# Side-chain requirements at a nanobody interface with a DUF4159 protein

The target is a bacterial DUF4159 domain-containing protein.

Target sequence: MLQGKRIISRRRFISLGLGLAAGVLFPSFKSPLSASFPQFFFTQIKYQGGEWDPNPQLLDSLMEELDLRTSIRGKKERRIITLSDPDLFFCPLLYMAGKYEFDPFTPKEKETLKRFLTYGGFLLAEDTMGVKGFGFDKSFRREINQIFPNQELTRLPPDHSVYRSFYLMETLGGRQRVNPYLEGITVDQWTPVIYSQNDLSGAWARDRFGKWINPCVPGGEPQRSSALKAGINIIVYSLASDYKKDLVHHPFIKRRLNL

Starting nanobody sequence: EVQLVESGGGLVQPGGSLRLSCAASRYFGIPLFMYWVRQAPGKGLEWVSEIDTDSGDTKYPDSVKGRFTISRDNAKNTLYLQMNSLRPEDTAVYYCAAEVFVVGPLGAEPILYRGQGTLVTVSS

Predicted complex (target, then binder):
Amino acid sequence: MLQGKRIISRRRFISLGLGLAAGVLFPSFKSPLSASFPQFFFTQIKYQGGEWDPNPQLLDSLMEELDLRTSIRGKKERRIITLSDPDLFFCPLLYMAGKYEFDPFTPKEKETLKRFLTYGGFLLAEDTMGVKGFGFDKSFRREINQIFPNQELTRLPPDHSVYRSFYLMETLGGRQRVNPYLEGITVDQWTPVIYSQNDLSGAWARDRFGKWINPCVPGGEPQRSSALKAGINIIVYSLASDYKKDLVHHPFIKRRLNL
Amino acid sequence: EVQLVESGGGLVQPGGSLRLSCAASRYFGIPLFMYWVRQAPGKGLEWVSEIDTDSGDTKYPDSVKGRFTISRDNAKNTLYLQMNSLRPEDTAVYYCAAEVFVVGPLGAEPILYRGQGTLVTVSS
Repeated sequence: MLQGKRIISRRRFISLGLGLAAGVLFPSFKSPLSASFPQFFFTQIKYQGGEWDPNPQLLDSLMEELDLRTSIRGKKERRIITLSDPDLFFCPLLYMAGKYEFDPFTPKEKETLKRFLTYGGFLLAEDTMGVKGFGFDKSFRREINQIFPNQELTRLPPDHSVYRSFYLMETLGGRQRVNPYLEGITVDQWTPVIYSQNDLSGAWARDRFGKWINPCVPGGEPQRSSALKAGINIIVYSLASDYKKDLVHHPFIKRRLNL
Repeated sequence: EVQLVESGGGLVQPGGSLRLSCAASRYFGIPLFMYWVRQAPGKGLEWVSEIDTDSGDTKYPDSVKGRFTISRDNAKNTLYLQMNSLRPEDTAVYYCAAEVFVVGPLGAEPILYRGQGTLVTVSS
């Protein structure tokens, strides 16, 4: 039984059979080939009729945590797009947030968002006011129900992969703690939409001097830490969705098992 | 790191049934697919079932289709293989495998984990 704690897991768990010696490590060693990793872009939706940018300073702390804690390199500049921008299909994650009611999406915008989410895209949405049935919450629940009429936006179960995609999350909050859980739209066993009323991005926001803009209530700095961990876990979850949409073109498992 | 432990193998007569279990340790990452594969004496690995952890869709090769059923219990983090109408040619070491999307030191990538296996012998 091997006791070593190296993170070279691909080579270790395939130790028997023909395929193991023949390069069951696919892809091969990435580390000797490049220091260049794909950049993660934080893409935020600019929508009509409300205030789409409640926490404009959200990004630096989140990307710093991503860069410090993971090998994922994040761009320290937000990409801001509309639902009519065709480039949204290249984004693994879209972010949408607000406090107030907003205008209904046009039929084309609804269709575009539905297509994006159906083909492995991912949406994180936030009600930063945190009042159920009012403002952003009212508008968002209306719009998402029209896009997914057969699924409800509901509490994610405690064993959901998003709570353990990178960190093990046992608590949750943001600038506020309206719910100790995330909500989502789940199709089969995948969740293309995650929704928070805790204002996670409000917990991430720092001013130009590096000071936190908002206290986190009621849990203080441990609650801020949970909000940052949630952000990292959600990013990793969205990247898994993006990867999985391409698997139909990669008979990966057959080659690795020499099938 | 994911640890997979198979159980439920044994000796069974032709036409019999067995249910294999695979307990997965708690792990970090997102499961994409889970599999059962087998290795008969003197042969290479053969996949015998696949389940998409997202859709729940299952796939089987013709050699086992209609006789074997893969399933998951998400709450218990356990994979199952129900094997019916067993034949002598089903004799093999059966492994469960999991393809997990993991953030490692070199980037975010899928990792394939495999257990130690459980022996199934189909013999009179």

The site centres on a largely hydrophobic helical surface formed by target Val236, Ala240, Tyr243 and Lys244, bordered by loops around Ser71, Arg164 and Trp190 and by a helix carrying Ile253. Both chains are numbered sequentially, without an antibody numbering scheme. All structures and changes in binding described here are computed, not measured. Each mutant is built on, and compared with, the best design so far, called the incumbent.

## The CDR3 loop and its CDR1 neighbours

V103W/L106Y is predicted to destabilize the complex greatly relative to the starting design. In the binder's CDR3, Val103 sits among target Thr70, Ile72, Phe166 and Val236, whereas Leu106 only grazes target Ser31 and Ser71. Tryptophan may be too large for the space valine fills, but the mutant has no reliable pose in which to check this.

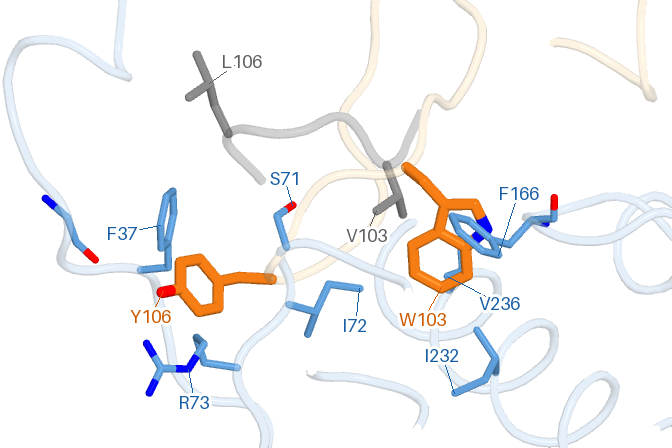
V103W/L106Y is overlaid on the incumbent's pose near target Ser71, Ile72, Phe166 and Val236, with old side chains gray, new ones orange and target residues blue. Only one of the repeated predictions is pictured each time, with dashes for its possible hydrogen bonds; the discussion ignores those that don't recur across predictions.

F33L/L106I also brings a large predicted destabilization. Phe33 of CDR1 lies against target Lys244, and leucine would remove an aromatic face well suited to a lysine side chain. The exchange at the peripheral binder position 106 looks milder, although the mutant cannot be placed with confidence and the effects are not separated.

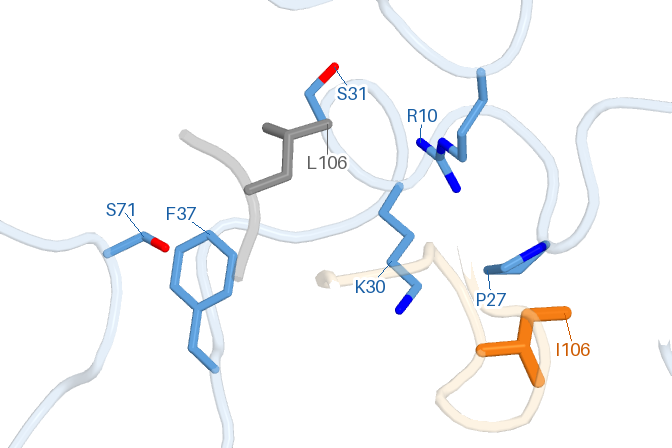
L106I is shown on the incumbent's pose with target Ser31, Phe37 and Ser71.

P31G/G104L is predicted to destabilize the complex severely. Binder Pro31 has little contact with target Ser161 but may stiffen CDR1, while the backbone of binder Gly104 hydrogen-bonds to target Ser71. No dependable pose emerges, perhaps because adding glycine to one loop and removing it from another alters the shapes both prefer.

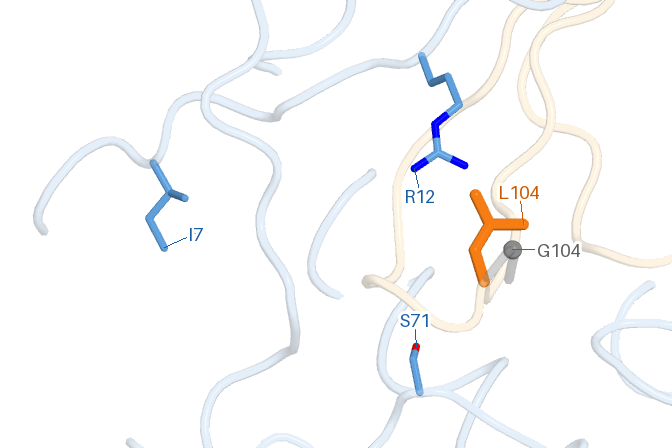
G104L appears beside target Ile7, Arg12 and Ser71.

With Y35G/Y113F, the complex is predicted to be far less stable. Binder Tyr35 rests on target Ile253, whereas binder Tyr113 has no persistent partner. Loss of the whole side chain at position 35 is the likelier cause, though the new interface cannot be modelled reliably.

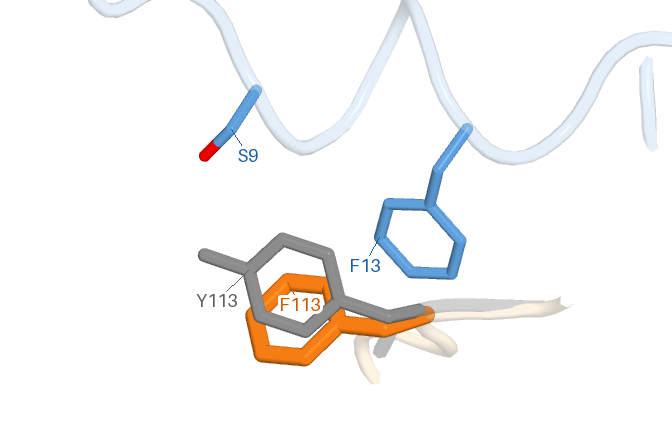
Y113F is superimposed on the incumbent's pose near target Ser9 and Phe13.

F101I/E109D is likewise predicted to destabilize the complex strongly, so the starting design remains the incumbent. Binder Phe101 spreads across target Val236, Leu239, Ala240 and Tyr243, while binder Glu109 makes no lasting contact. The mutant's placement is uncertain, but a short, branched isoleucine probably cannot cover the helix as a ring does.

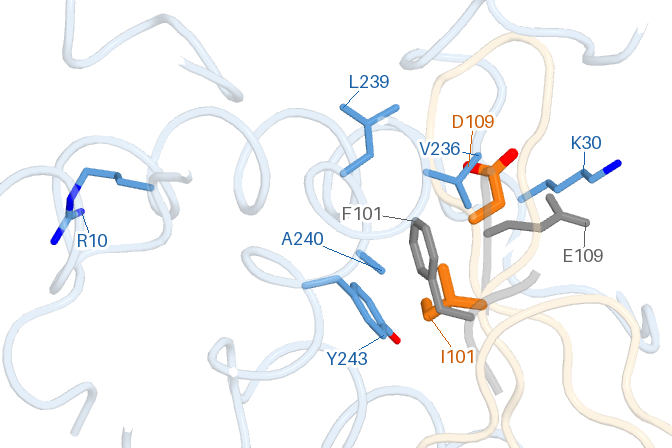
F101I/E109D is drawn with target Arg10, Lys30, Val236, Ala240 and Tyr243.

## CDR1 and the target helices

F28I/E99D is predicted to stabilize the complex and becomes the incumbent. At the base of CDR3, Glu99 only brushes target Tyr243, but Asp99 forms a salt bridge with target Arg256, suggesting that the shorter side chain positions the same charge better. In CDR1, Ile28 keeps the phenylalanine's contact with target Leu168 and exchanges Tyr167 for Phe166. Binder Tyr27 also settles against target Arg164, while binder Phe101 loses target Val236. Neither substitution can be credited alone.

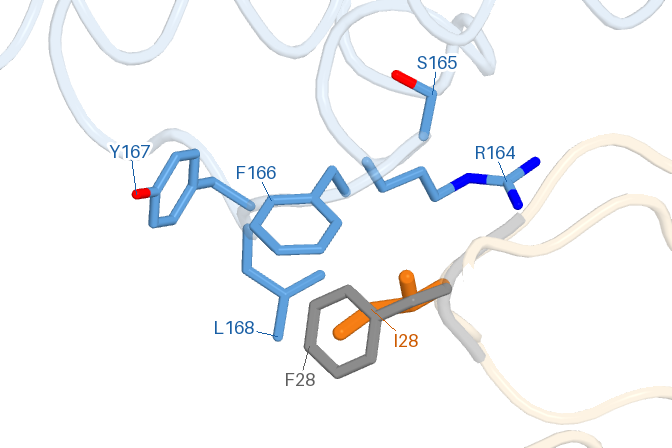
F28I is shown against target Arg164, Phe166, Tyr167 and Leu168.

I28R/D52E is predicted to destabilize this new complex markedly. Arginine introduces a charge where binder Ile28 meets the nonpolar target residues Phe166 and Leu168. In CDR2, glutamate keeps the charge of Asp52 but may be too long to preserve its salt bridge with target Lys244. Without a trustworthy pose, either explanation remains possible.

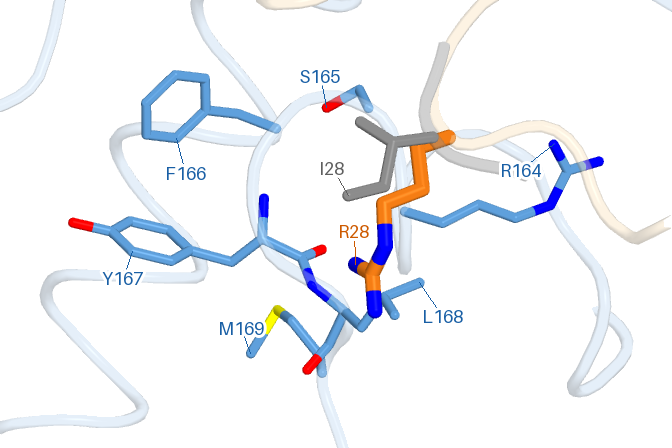
I28R is laid onto the incumbent's pose beside target Phe166, Tyr167 and Leu168.

R26Y/Y27W is predicted to leave stability essentially unchanged and is not retained. Binder Tyr26 lies against target Leu168, which the original arginine only skims, but binder Trp27 largely gives up the tyrosine's contact with target Arg164. The gain and loss at this edge of CDR1 may cancel.

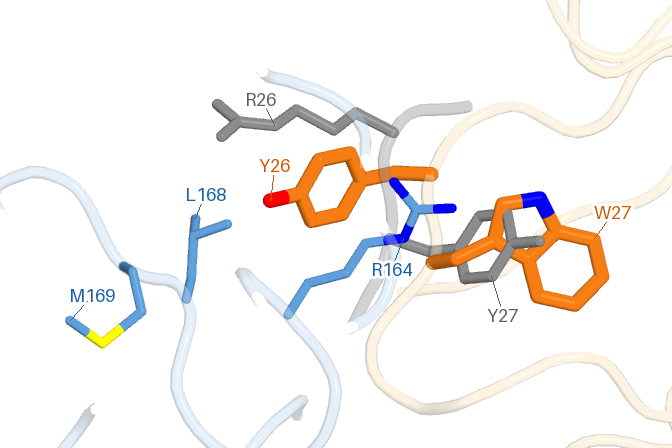
R26Y/Y27W appears with target Arg164, Leu168 and Met169.

For F101I/L106D, the prediction is a large destabilization. Binder Ile101 keeps target Tyr243 but loses Leu239 and Ala240, and binder Asp106, like the leucine before it, stays marginal. The pose shifts, and the losses include the hydrogen bond from binder Gly107 to target Ser71 and the contact of binder Leu32 with target Tyr243. Both mutants carrying F101I fare badly, which implicates the missing ring without isolating it.

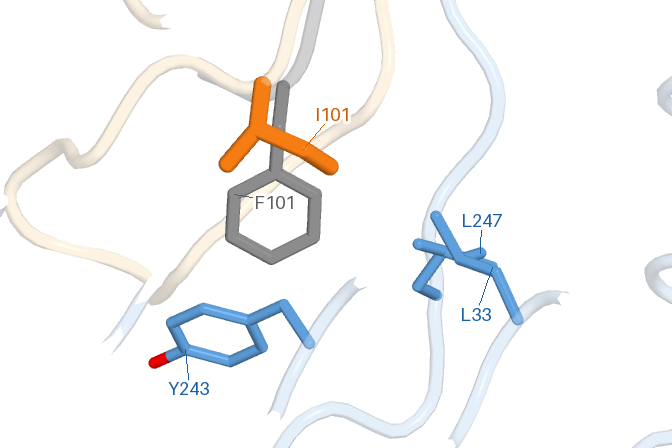
F101I is shown near target Leu33, Tyr243 and Leu247, with the old binder laid onto the new pose.

I30F/I111E is predicted to destabilize the complex sharply. Binder Ile30 is enclosed by target Ser161, Ser165, Trp190, Val236, Tyr237 and Ala240, a pocket that may not admit phenylalanine. Binder Ile111 scarcely reaches target Arg256, and although glutamate could in principle pair with that residue, no credible pose supports the idea.

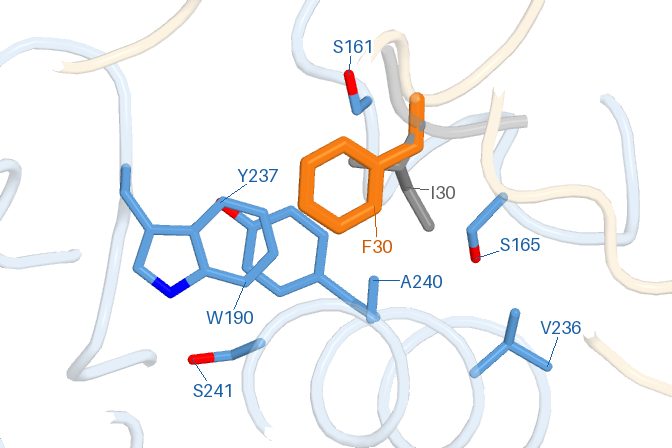
I30F is overlaid on the incumbent's pose among target Trp190, Val236, Tyr237 and Ala240.

I28M/D99W is predicted to destabilize the complex, though less drastically. Binder Met28 fails to keep the isoleucine's contacts with target Phe166 and Leu168, and binder Trp99 trades the salt bridge to target Arg256 for packing against Ile253. The nanobody moves, and its Ile30 loses target Val236. The new hydrophobic contact apparently does not repay these losses.

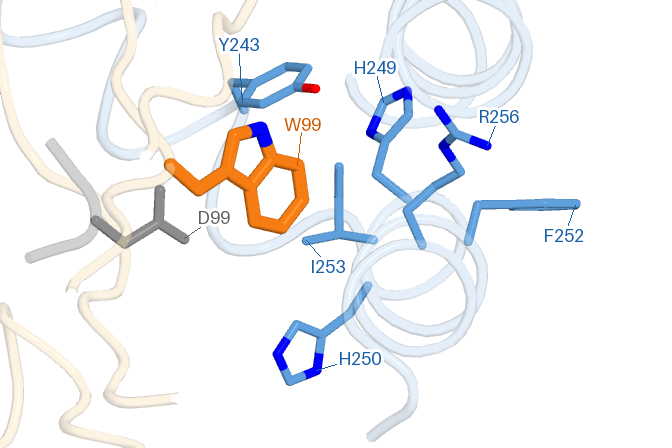
D99W is drawn with target Tyr243, Phe252, Ile253 and Arg256.

## CDR3 between target Leu33 and Ser71

Y27F/P110L is predicted to stabilize the complex greatly, and both substitutions pass into the incumbent. Binder Pro110 contacts target Tyr243 and Arg256, whereas Leu110 nestles among target Leu33, Tyr243 and Phe252. It keeps the backbone hydrogen bond to Arg256 and adds one to the backbone of Leu33, in a target strand. Proline lacks an amide hydrogen, so leucine may help by permitting backbone pairing as well as by reaching further.

Binder Phe27 still lies against target Arg164 and now hydrogen-bonds to it through the backbone, so it may share the credit. As the pose adjusts, binder Phe33, Val37 and Leu45 gain target His250, Ile253 and Phe29, respectively, while binder Phe101 and Leu112 lose target Leu239 and Leu257.

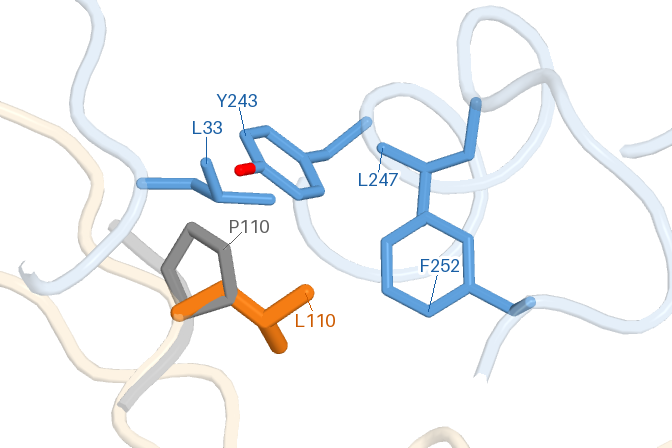
P110L is shown among target Leu33, Tyr243, Leu247 and Phe252, with the old binder laid onto the new pose.

V102D/G107Y is predicted to destabilize the complex substantially. Binder Tyr107 preserves the backbone hydrogen bond to target Ser71 and adds contact with Pro32, while binder position 102 has no stable partner before or after. These local contacts do not explain the result. The cost may lie in the accompanying shift, which, despite some gains, separates binder Phe33 and Leu45 from target His250 and Phe29 and breaks a hydrogen bond from binder Gly29 to target Arg164.

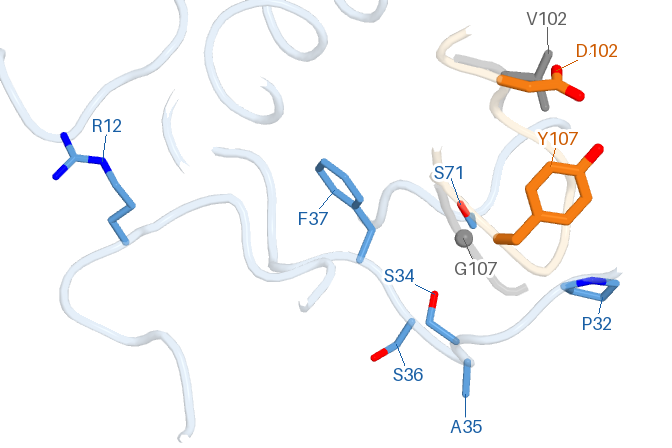
V102D/G107Y appears with target Pro32, Ala35, Phe37 and Ser71.

F101M/G104S lowers the predicted stability of the complex. Binder Met101 retains target Ala240 and Tyr243 but not Phe37, which the ring reaches in the incumbent. Binder Ser104 adds a hydrogen bond between its backbone and that of target Ser71, yet the pose moves and binder Gly29 again loses a bond to target Arg164. Flexible methionine seems an incomplete replacement for the aromatic ring.

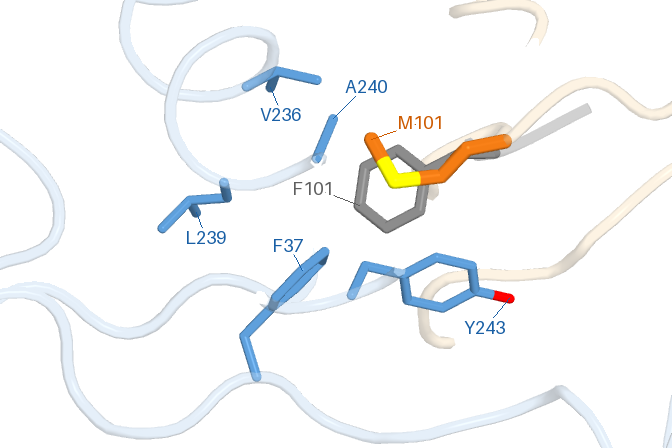
F101M is shown beside target Phe37, Ala240 and Tyr243.

T53V/L110V is predicted to destabilize the complex heavily. Position 53 in CDR2 remains at the fringe of target Gln189 and Lys244. Binder Val110 keeps target Tyr243 and the hydrogen bond to Arg256, but in the altered pose it loses Phe252 and both its packing and backbone pairing with Leu33. Since valine also has an amide hydrogen, leucine's length and shape appear to matter beyond the mere removal of proline.

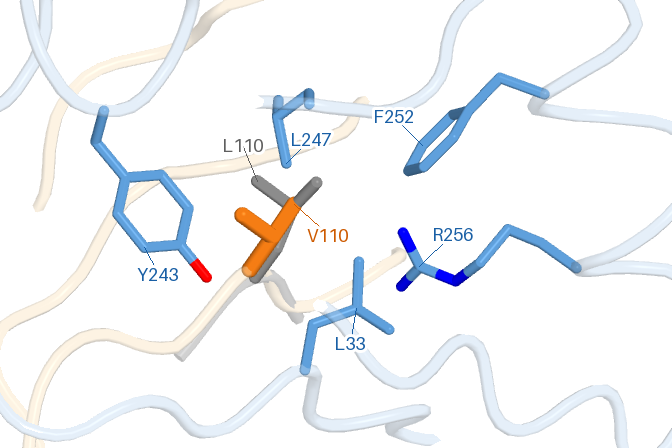
L110V is drawn with target Leu33, Tyr243, Phe252 and Arg256.

G104T/L110V also yields a large predicted destabilization. Binder Thr104 maintains the backbone hydrogen bond to target Ser71, but binder Val110 abandons the leucine's interactions for glancing contacts with target Ser9, Leu247 and Arg256. The pose shifts, and binder Phe33 loses target His250. A similar outcome with different accompanying substitutions points to L110V as the likely cause.

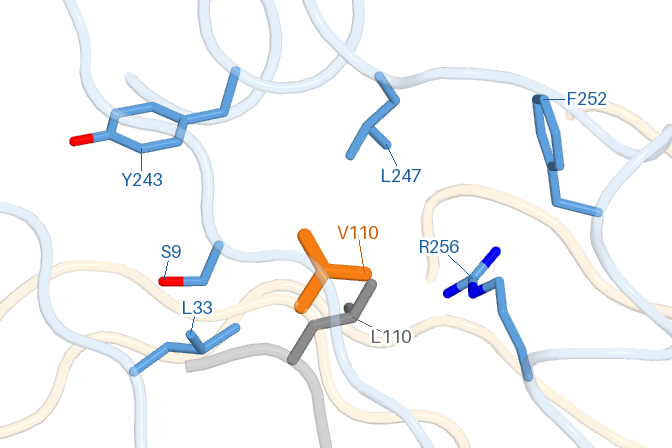
L110V appears near target Ser9, Leu33, Leu247 and Arg256.

## The interface as a whole

The best design in the series carries Y27F/F28I/E99D/P110L and is predicted to form a far more stable complex than the starting nanobody.

Final sequence: EVQLVESGGGLVQPGGSLRLSCAASRFIGIPLFMYWVRQAPGKGLEWVSEIDTDSGDTKYPDSVKGRFTISRDNAKNTLYLQMNSLRPEDTAVYYCAADVFVVGPLGAELILYRGQGTLVTVSS

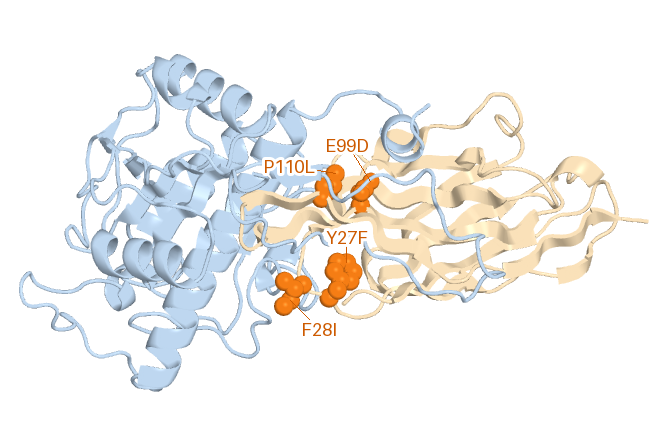
The whole final complex is shown with the target pale blue, the binder pale orange and the side chains that differ from the start as orange spheres.

The predictions favor a binder with closely fitted hydrophobic side chains: Ile30 in the pocket by target Trp190, aromatic Phe101 over target Ala240 and Tyr243, compact Val103 beside target Ile72, and Leu110 spanning target Leu33 and Phe252 with its backbone paired to the strand. In CDR1, Phe27, Ile28, Phe33 and Tyr35 extend this surface. Short acidic side chains at binder positions 52 and 99 complement target Lys244 and Arg256, and no mutant replacing binder Gly104 or Gly107, beside target Ser71, improves on its incumbent.

Because the substitutions come in pairs, these individual preferences remain inferences. With that reservation, the predictions argue against enlarging binder positions 30 or 103, removing the rings at 33, 35 or 101, placing long flexible side chains at 28, exchanging the charge at 99 for bulk, or shortening the leucine at 110.